Nanobody mutations against a Methylobacterium DUF6894 protein

The target is a DUF6894 domain-containing protein from Methylobacterium, and the site is a patch of beta strands and neighboring loops. All structures and binding changes here were computed, and none was checked by experiment.

Target: MPTRLYRFHCTDGHDLVVDLRGRRVPTLALVRLHAERVALELMLHGTRLDWSAWHVEVYDADGWSVMTKAFTDVRYDRRVAHDGGDAPWR

Starting nanobody: EVQLLESGGGLVQPGGSLRLSCAASGFTFSNYDMSWVRQAPGKGPEWVSGISKDGSNTYYADSVKGRFTISRDNSKNTLYLQMNSLRAEDTAVYYCARTARLGDGLVLVYRGQGTLVTVSS

Folding the sequences together gives this model.
């Protein structure tokens, strides 16, 4: 299954968190899921309390924009386990 | 307040050379790693090169290895990028940035307007 390299940068227009490694992902649906994961990880591990201006900008290997995901649009309760694991998560 | 002023860009033919400079103020320059980032028209930012605070370690994106050389002069609060063997794909606005690590990534702080490099035959 062919994968393509994408980079998941985060920015508020002033600071930029650069994804130096990138991630090889086979579908745009998985790209969207990974962008949400990147935003959640930064919010969980960052020291900032206000992420309202932040977004994920996803670029392909040639540097063209693929999608943008505002941190405010990421849902915290989007858990796979309510389907595949049968256990509630909180 | 972090202030960064890039200069040295211009129009150059393929195979040519340019030297970019970045004057830094508003922070203790010698305490920070620094980077160059470029952004081509309509594309996302691309990290180009980095240098440690004392200048002892340099790093390059694969696309520029062997052609570009980063350096710094801490006595002058200045960062440099020597660009040789320029190609059309090097056309971009170049920004210098103060660098910090965040996990496996880099946090880049850039405040200048950048300097435009155009490589065209």

Initially, the binder's CDR3 loop lay along a target strand, with L106 and L108 hydrogen bonding backbone to backbone with target V18 and L16. Each candidate was compared with the parent sequence, meaning the best design up to then.

Honestly, the L102E/L108V mutant looked like a wash in the prediction. Binder E102 gained hydrogen bonds to target T47, but the shorter V108 lost leucine's packing on target L16 and V18, and binder D104 lost its salt bridge to target R21. These changes may have cancelled.

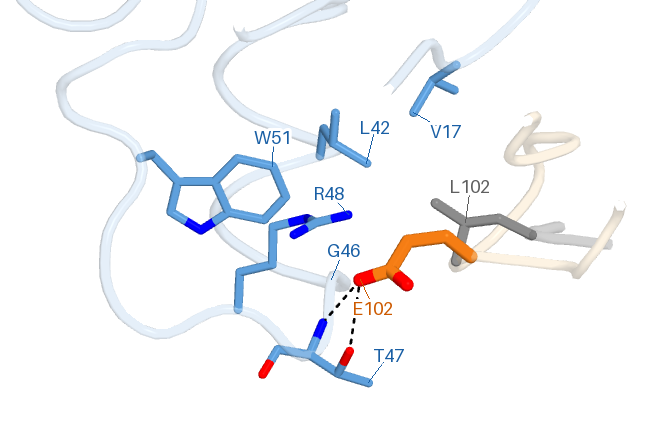
L102E near target L42, G46 and T47, with the old side chain gray, the new one orange and target residues blue. Throughout, dashed lines are the polar contacts of just the one model drawn; the discussion ignores those that don't recur across predictions.

The short version for G105D/L106G: no change in predicted binding. Binder D105 formed a salt bridge with target R21, while G106 gave up packing against target L20. The pose shifted and binder V107 took over that contact and the backbone bond to target V18, possibly compensating.

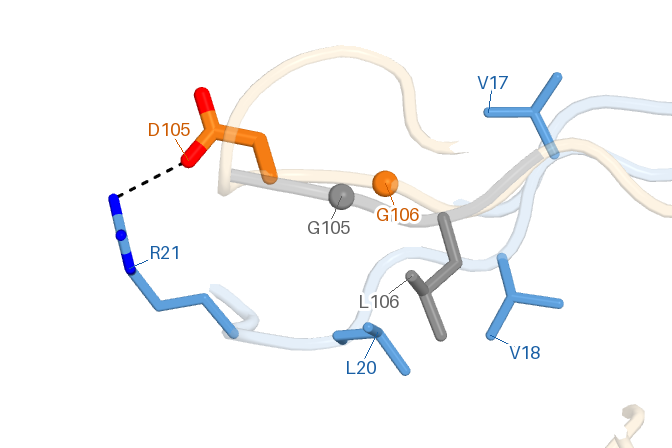
G105D/L106G near target V18, L20 and R21.

For D104W/L106I, the computed effect was neutral. Binder position 104 traded its salt bridge with target R21 for packing and a hydrogen bond with target E41. In the shifted pose, I106 only grazed the strand that leucine had paired with.

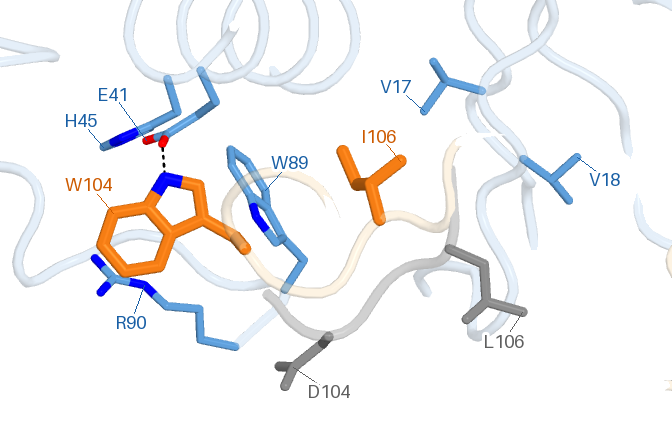
D104W/L106I near target V17, V18 and E41.

The G105S/L106F mutant looked about even in the model. Binder S105 added a hydrogen bond to the backbone of target V18, to no evident benefit. F106, another hydrophobe, kept leucine's contacts with target V18 and L20.

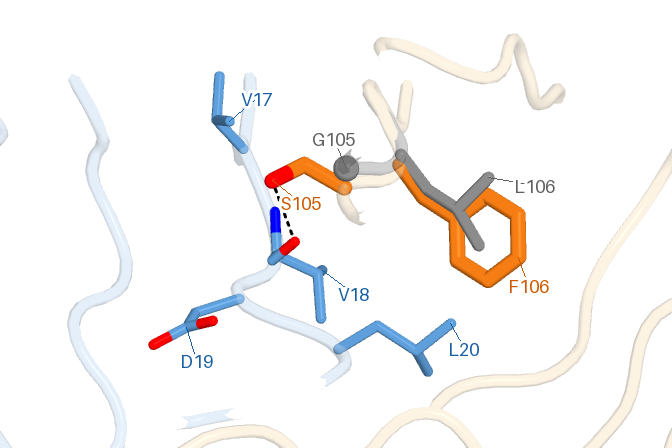
G105S/L106F beside target V18 and L20.

In short, L106M/L108T was predicted to leave binding unchanged. Both residues lost their backbone bonds, with M106 moving against target V17 and D19. Binder G105 and V107 paired with target L20 and V18 instead, suggesting that the loop could slide at little cost.

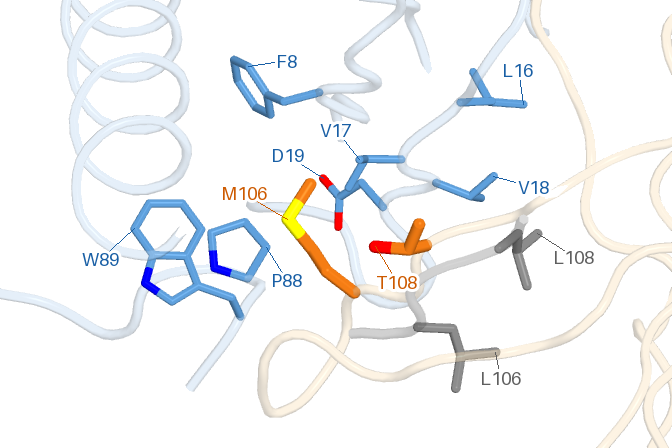
L106M/L108T near target L16, V17 and D19.

For L102I/L108F, the modelled effect was again neutral. Binder I102 stayed peripheral, while the bulky F108 left target L16 for V17 and W54 as the pose moved. The starting design remained the parent sequence.

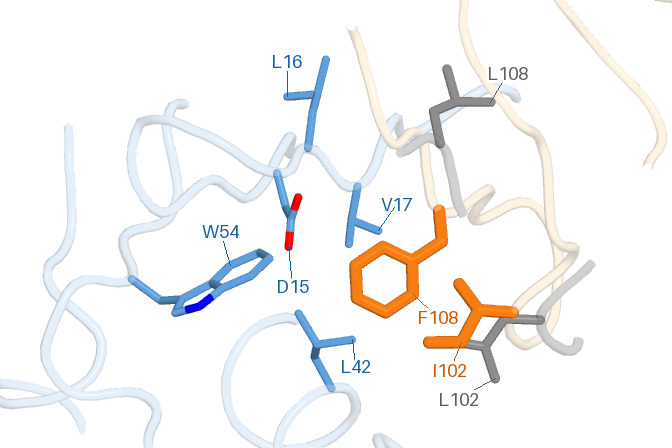
L102I/L108F near target V17, L42 and W54.

Honestly, the N57D/V107I mutant looked like an improvement in predicted binding, and it became the parent sequence. Where valine had only brushed the strand, I107 paired with the backbone of target V18 and rested against target L20. The larger hydrophobe plausibly helped. D57, in CDR2, made no lasting contact, but neither mutation was tested alone.

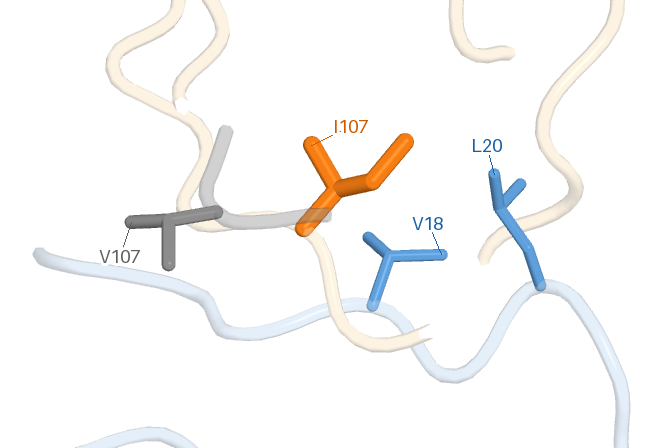
V107I beside target V18 and L20.

The short version for G105W/I107V: weaker predicted binding. Binder W105 reached target V17, E41 and L42 but lost glycine's backbone bond to target L20, and V107 let go of target V18 and L20. The lost strand pairing may have outweighed the new packing.

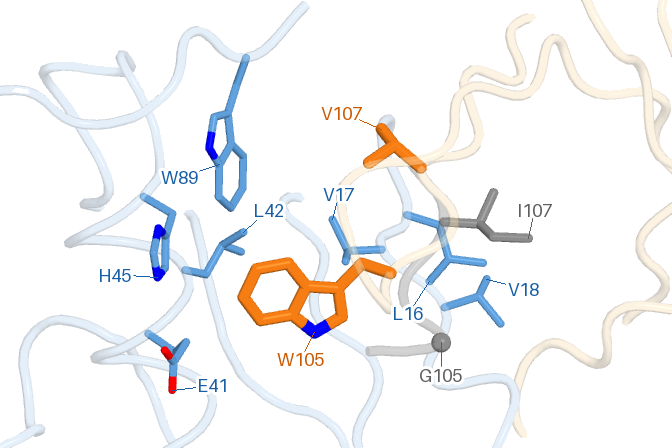
G105W/I107V near target V17, V18, E41 and L42.

For L106G/I107K, the computed effect was strongly unfavorable. Binder L106 had lain against target V17 and D19, and I107 against target L20. No reliable pose emerged for this candidate, so I can only infer that removing one hydrophobic side chain and charging the next suited this largely greasy strand poorly.

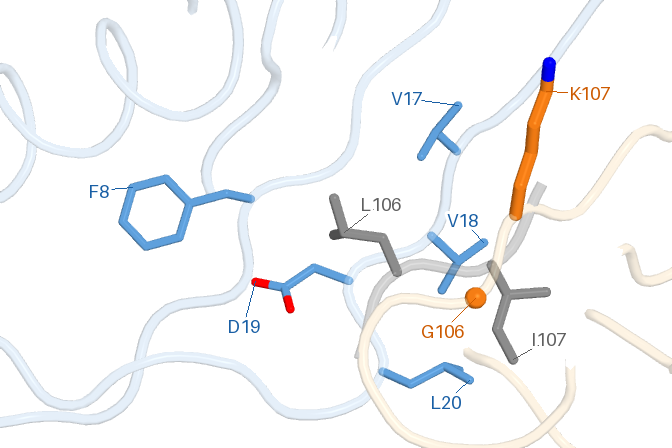
L106G/I107K with target V17, D19 and L20.

The G105W/L108V mutant looked like a step forward in the model and was kept. Binder W105 again spread its ring across target V17, E41 and L42, now with I107 retained. V108 restored packing and backbone pairing with target L16, which leucine had drifted from. In the new pose, binder D104 took over the backbone bond to target L20.

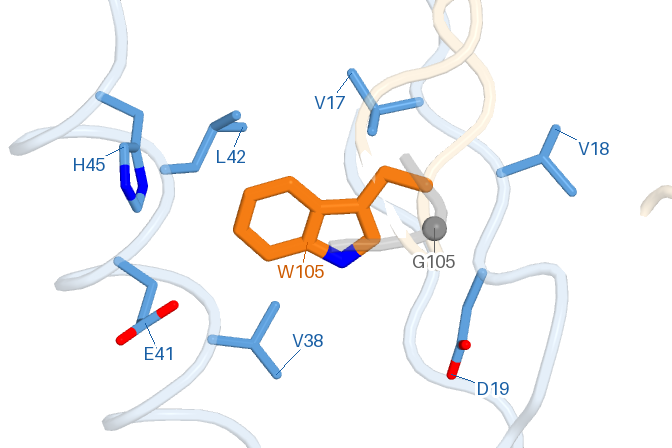
G105W among target V17, V38, E41 and L42.

In short, V109S gave better predicted binding and was carried forward. Both valine and serine scarcely touched target D15, so the contacts don't explain the gain. A small polar residue may simply sit more comfortably near that charge.

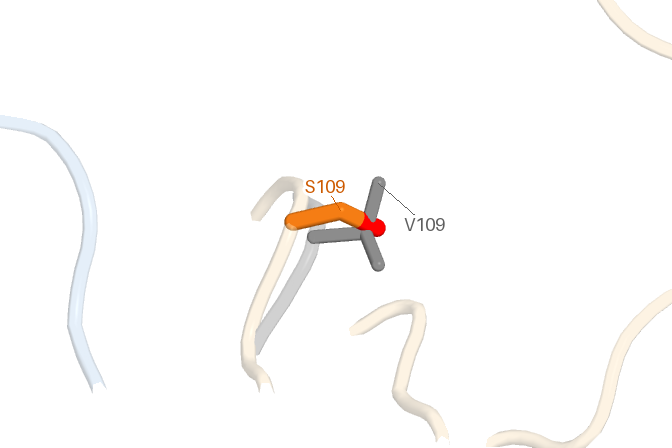
V109S, with no target residue close enough to draw.

For W105G, the predicted effect was strongly unfavorable. Glycine lost the packing on target V17, E41 and L42, the pose shifted, and binder R101 and D104 lost their packing and backbone bond, respectively, with target L20. This lone reversion isolated the tryptophan, which apparently anchored the loop in this parent sequence.

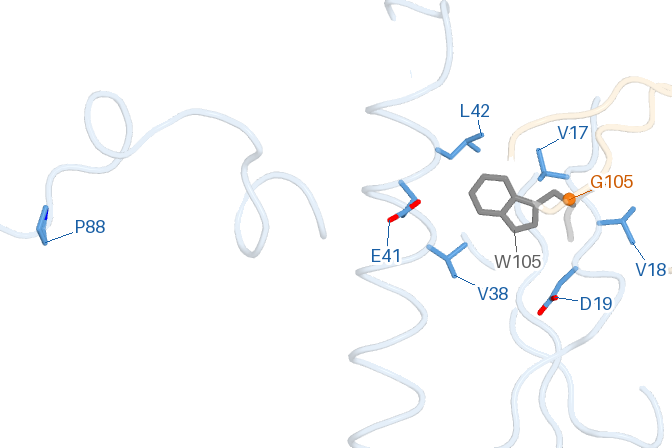
W105G near target V17, E41 and L42.

Honestly, the T99A/L102T mutant looked like an improvement in the prediction, and it became the parent sequence. Binder position 99 had no steady contact either way, while position 102 moved from target W89 to P88. The framework resettled too: V37 met target L16, E46 met target Y59, and K43 left the target's D62 to W64 stretch. Neither mutation can take sole credit.

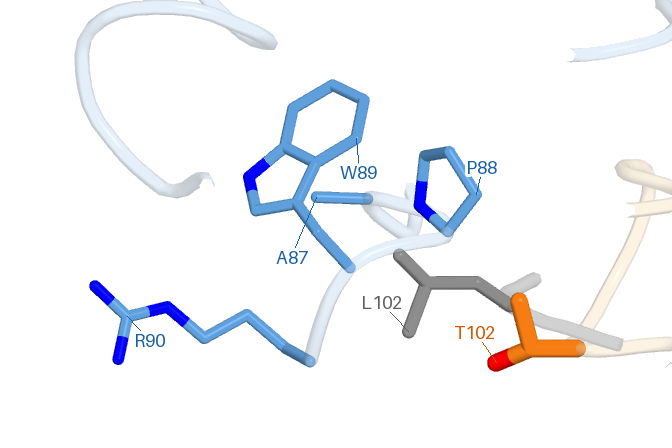
L102T beside target P88 and W89.

The short version for K53Y/S109I: much worse predicted binding. Position 53, in CDR2, still made no steady contact, and I109 only grazed target D15, so local contacts explain little. However, the pose shifted, restoring binder K43's old contacts and undoing the new ones at V37 and E46.

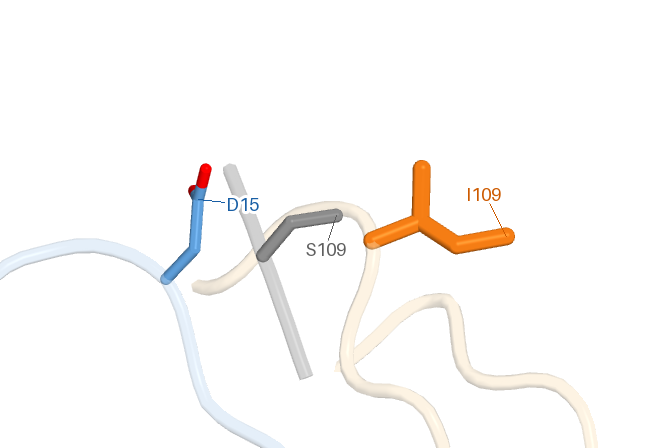
S109I near target D15.

For Y59I/D104E, the computed effect was strongly unfavorable. Binder I59 still touched target L20, as the larger tyrosine had. E104 kept its backbone bond but lost the salt bridge to target R21, perhaps because the longer side chain misplaced the charge. Either mutation could have been responsible.

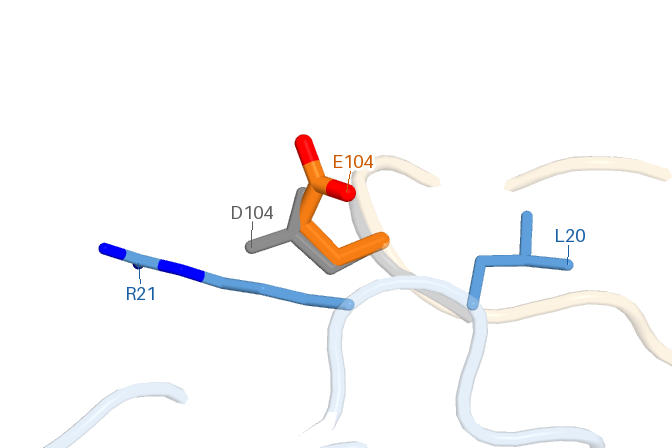
D104E beside target L20 and R21.

The V108N mutant looked like a step backward in the model. Asparagine kept the backbone pairing with target L16 and added a hydrogen bond there, but lost valine's packing, and the pose shifted. Nonpolar contact seemed to matter in this parent sequence, although threonine had been tolerated in an earlier loop arrangement.

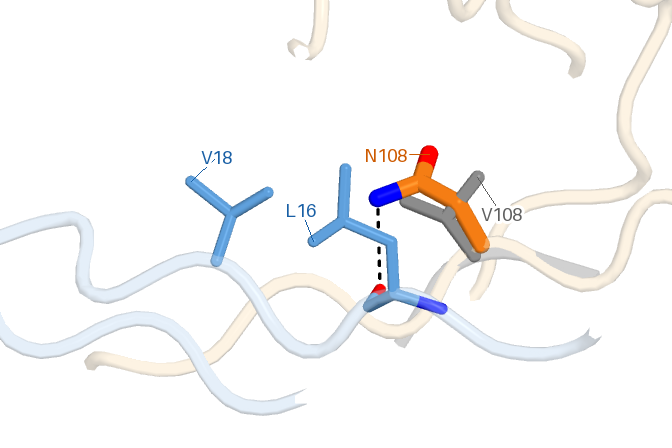
V108N beside target L16 and V18.

In short, L106W/S109T was predicted to bind far worse. Binder W106 kept leucine's contacts and added packing on target V18, while T109 gained a hydrogen bond to target D15. These contacts don't account for the drop, though extra bulk or branching may have strained the loop.

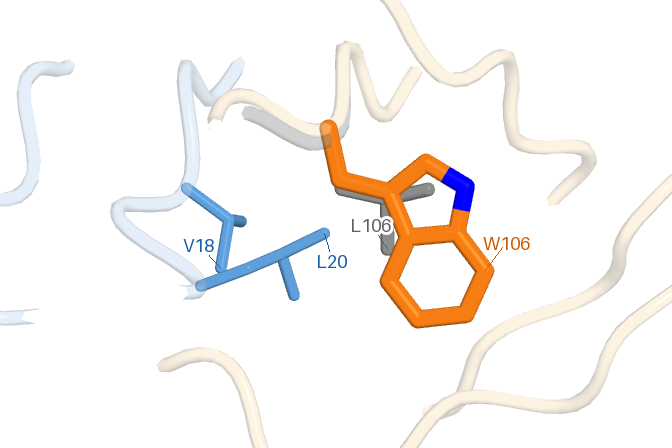
L106W beside target V18 and L20.

The best design was therefore the T99A/L102T candidate, carrying N57D/T99A/L102T/G105W/V107I/L108V/V109S in all. It was predicted to bind far better than the start, with a confidently modelled interface.

Final nanobody: EVQLLESGGGLVQPGGSLRLSCAASGFTFSNYDMSWVRQAPGKGPEWVSGISKDGSDTYYADSVKGRFTISRDNSKNTLYLQMNSLRAEDTAVYYCARAARTGDWLIVSYRGQGTLVTVSS

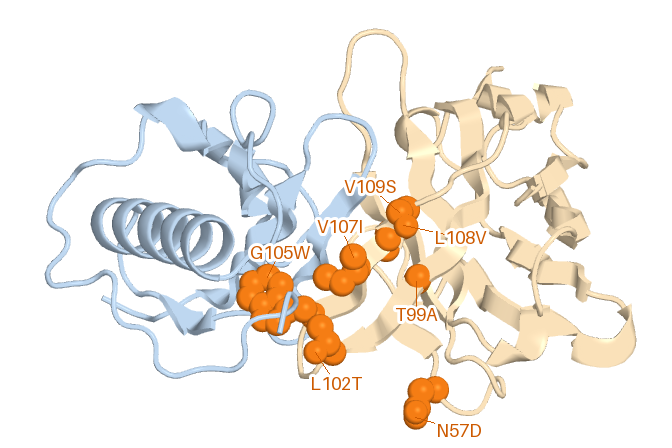
The final complex, with the target pale blue, the binder pale orange and side chains that differ from the start as orange spheres.

For this target, the predictions favor a CDR3 that pairs with the exposed strand, with the backbones of binder D104, L106 and V108 bonded to target L20, V18 and L16. The clearest side-chain preference is tryptophan at binder position 105, which ended up against target V17 through D19, V38 and P88. Around it, they favor aspartate at 104 facing target R21, medium aliphatic residues at 106 through 108, and a small, unbranched serine at 109. Binder V37 supports the contact with target L16, and binder W47, Y59 and R101 surround target L20. A99 and T102 are best kept as a pair, since they were never tested apart.

The predictions argue against removing the binder's tryptophan at 105 or putting asparagine at 108. With less certainty, because those mutations came in pairs, they also disfavor lysine at 107, glutamate at 104, isoleucine at 59, tryptophan at 106 and isoleucine or threonine at 109. An added hydrogen bond was not enough reason to keep a mutation, especially when it cost nonpolar packing.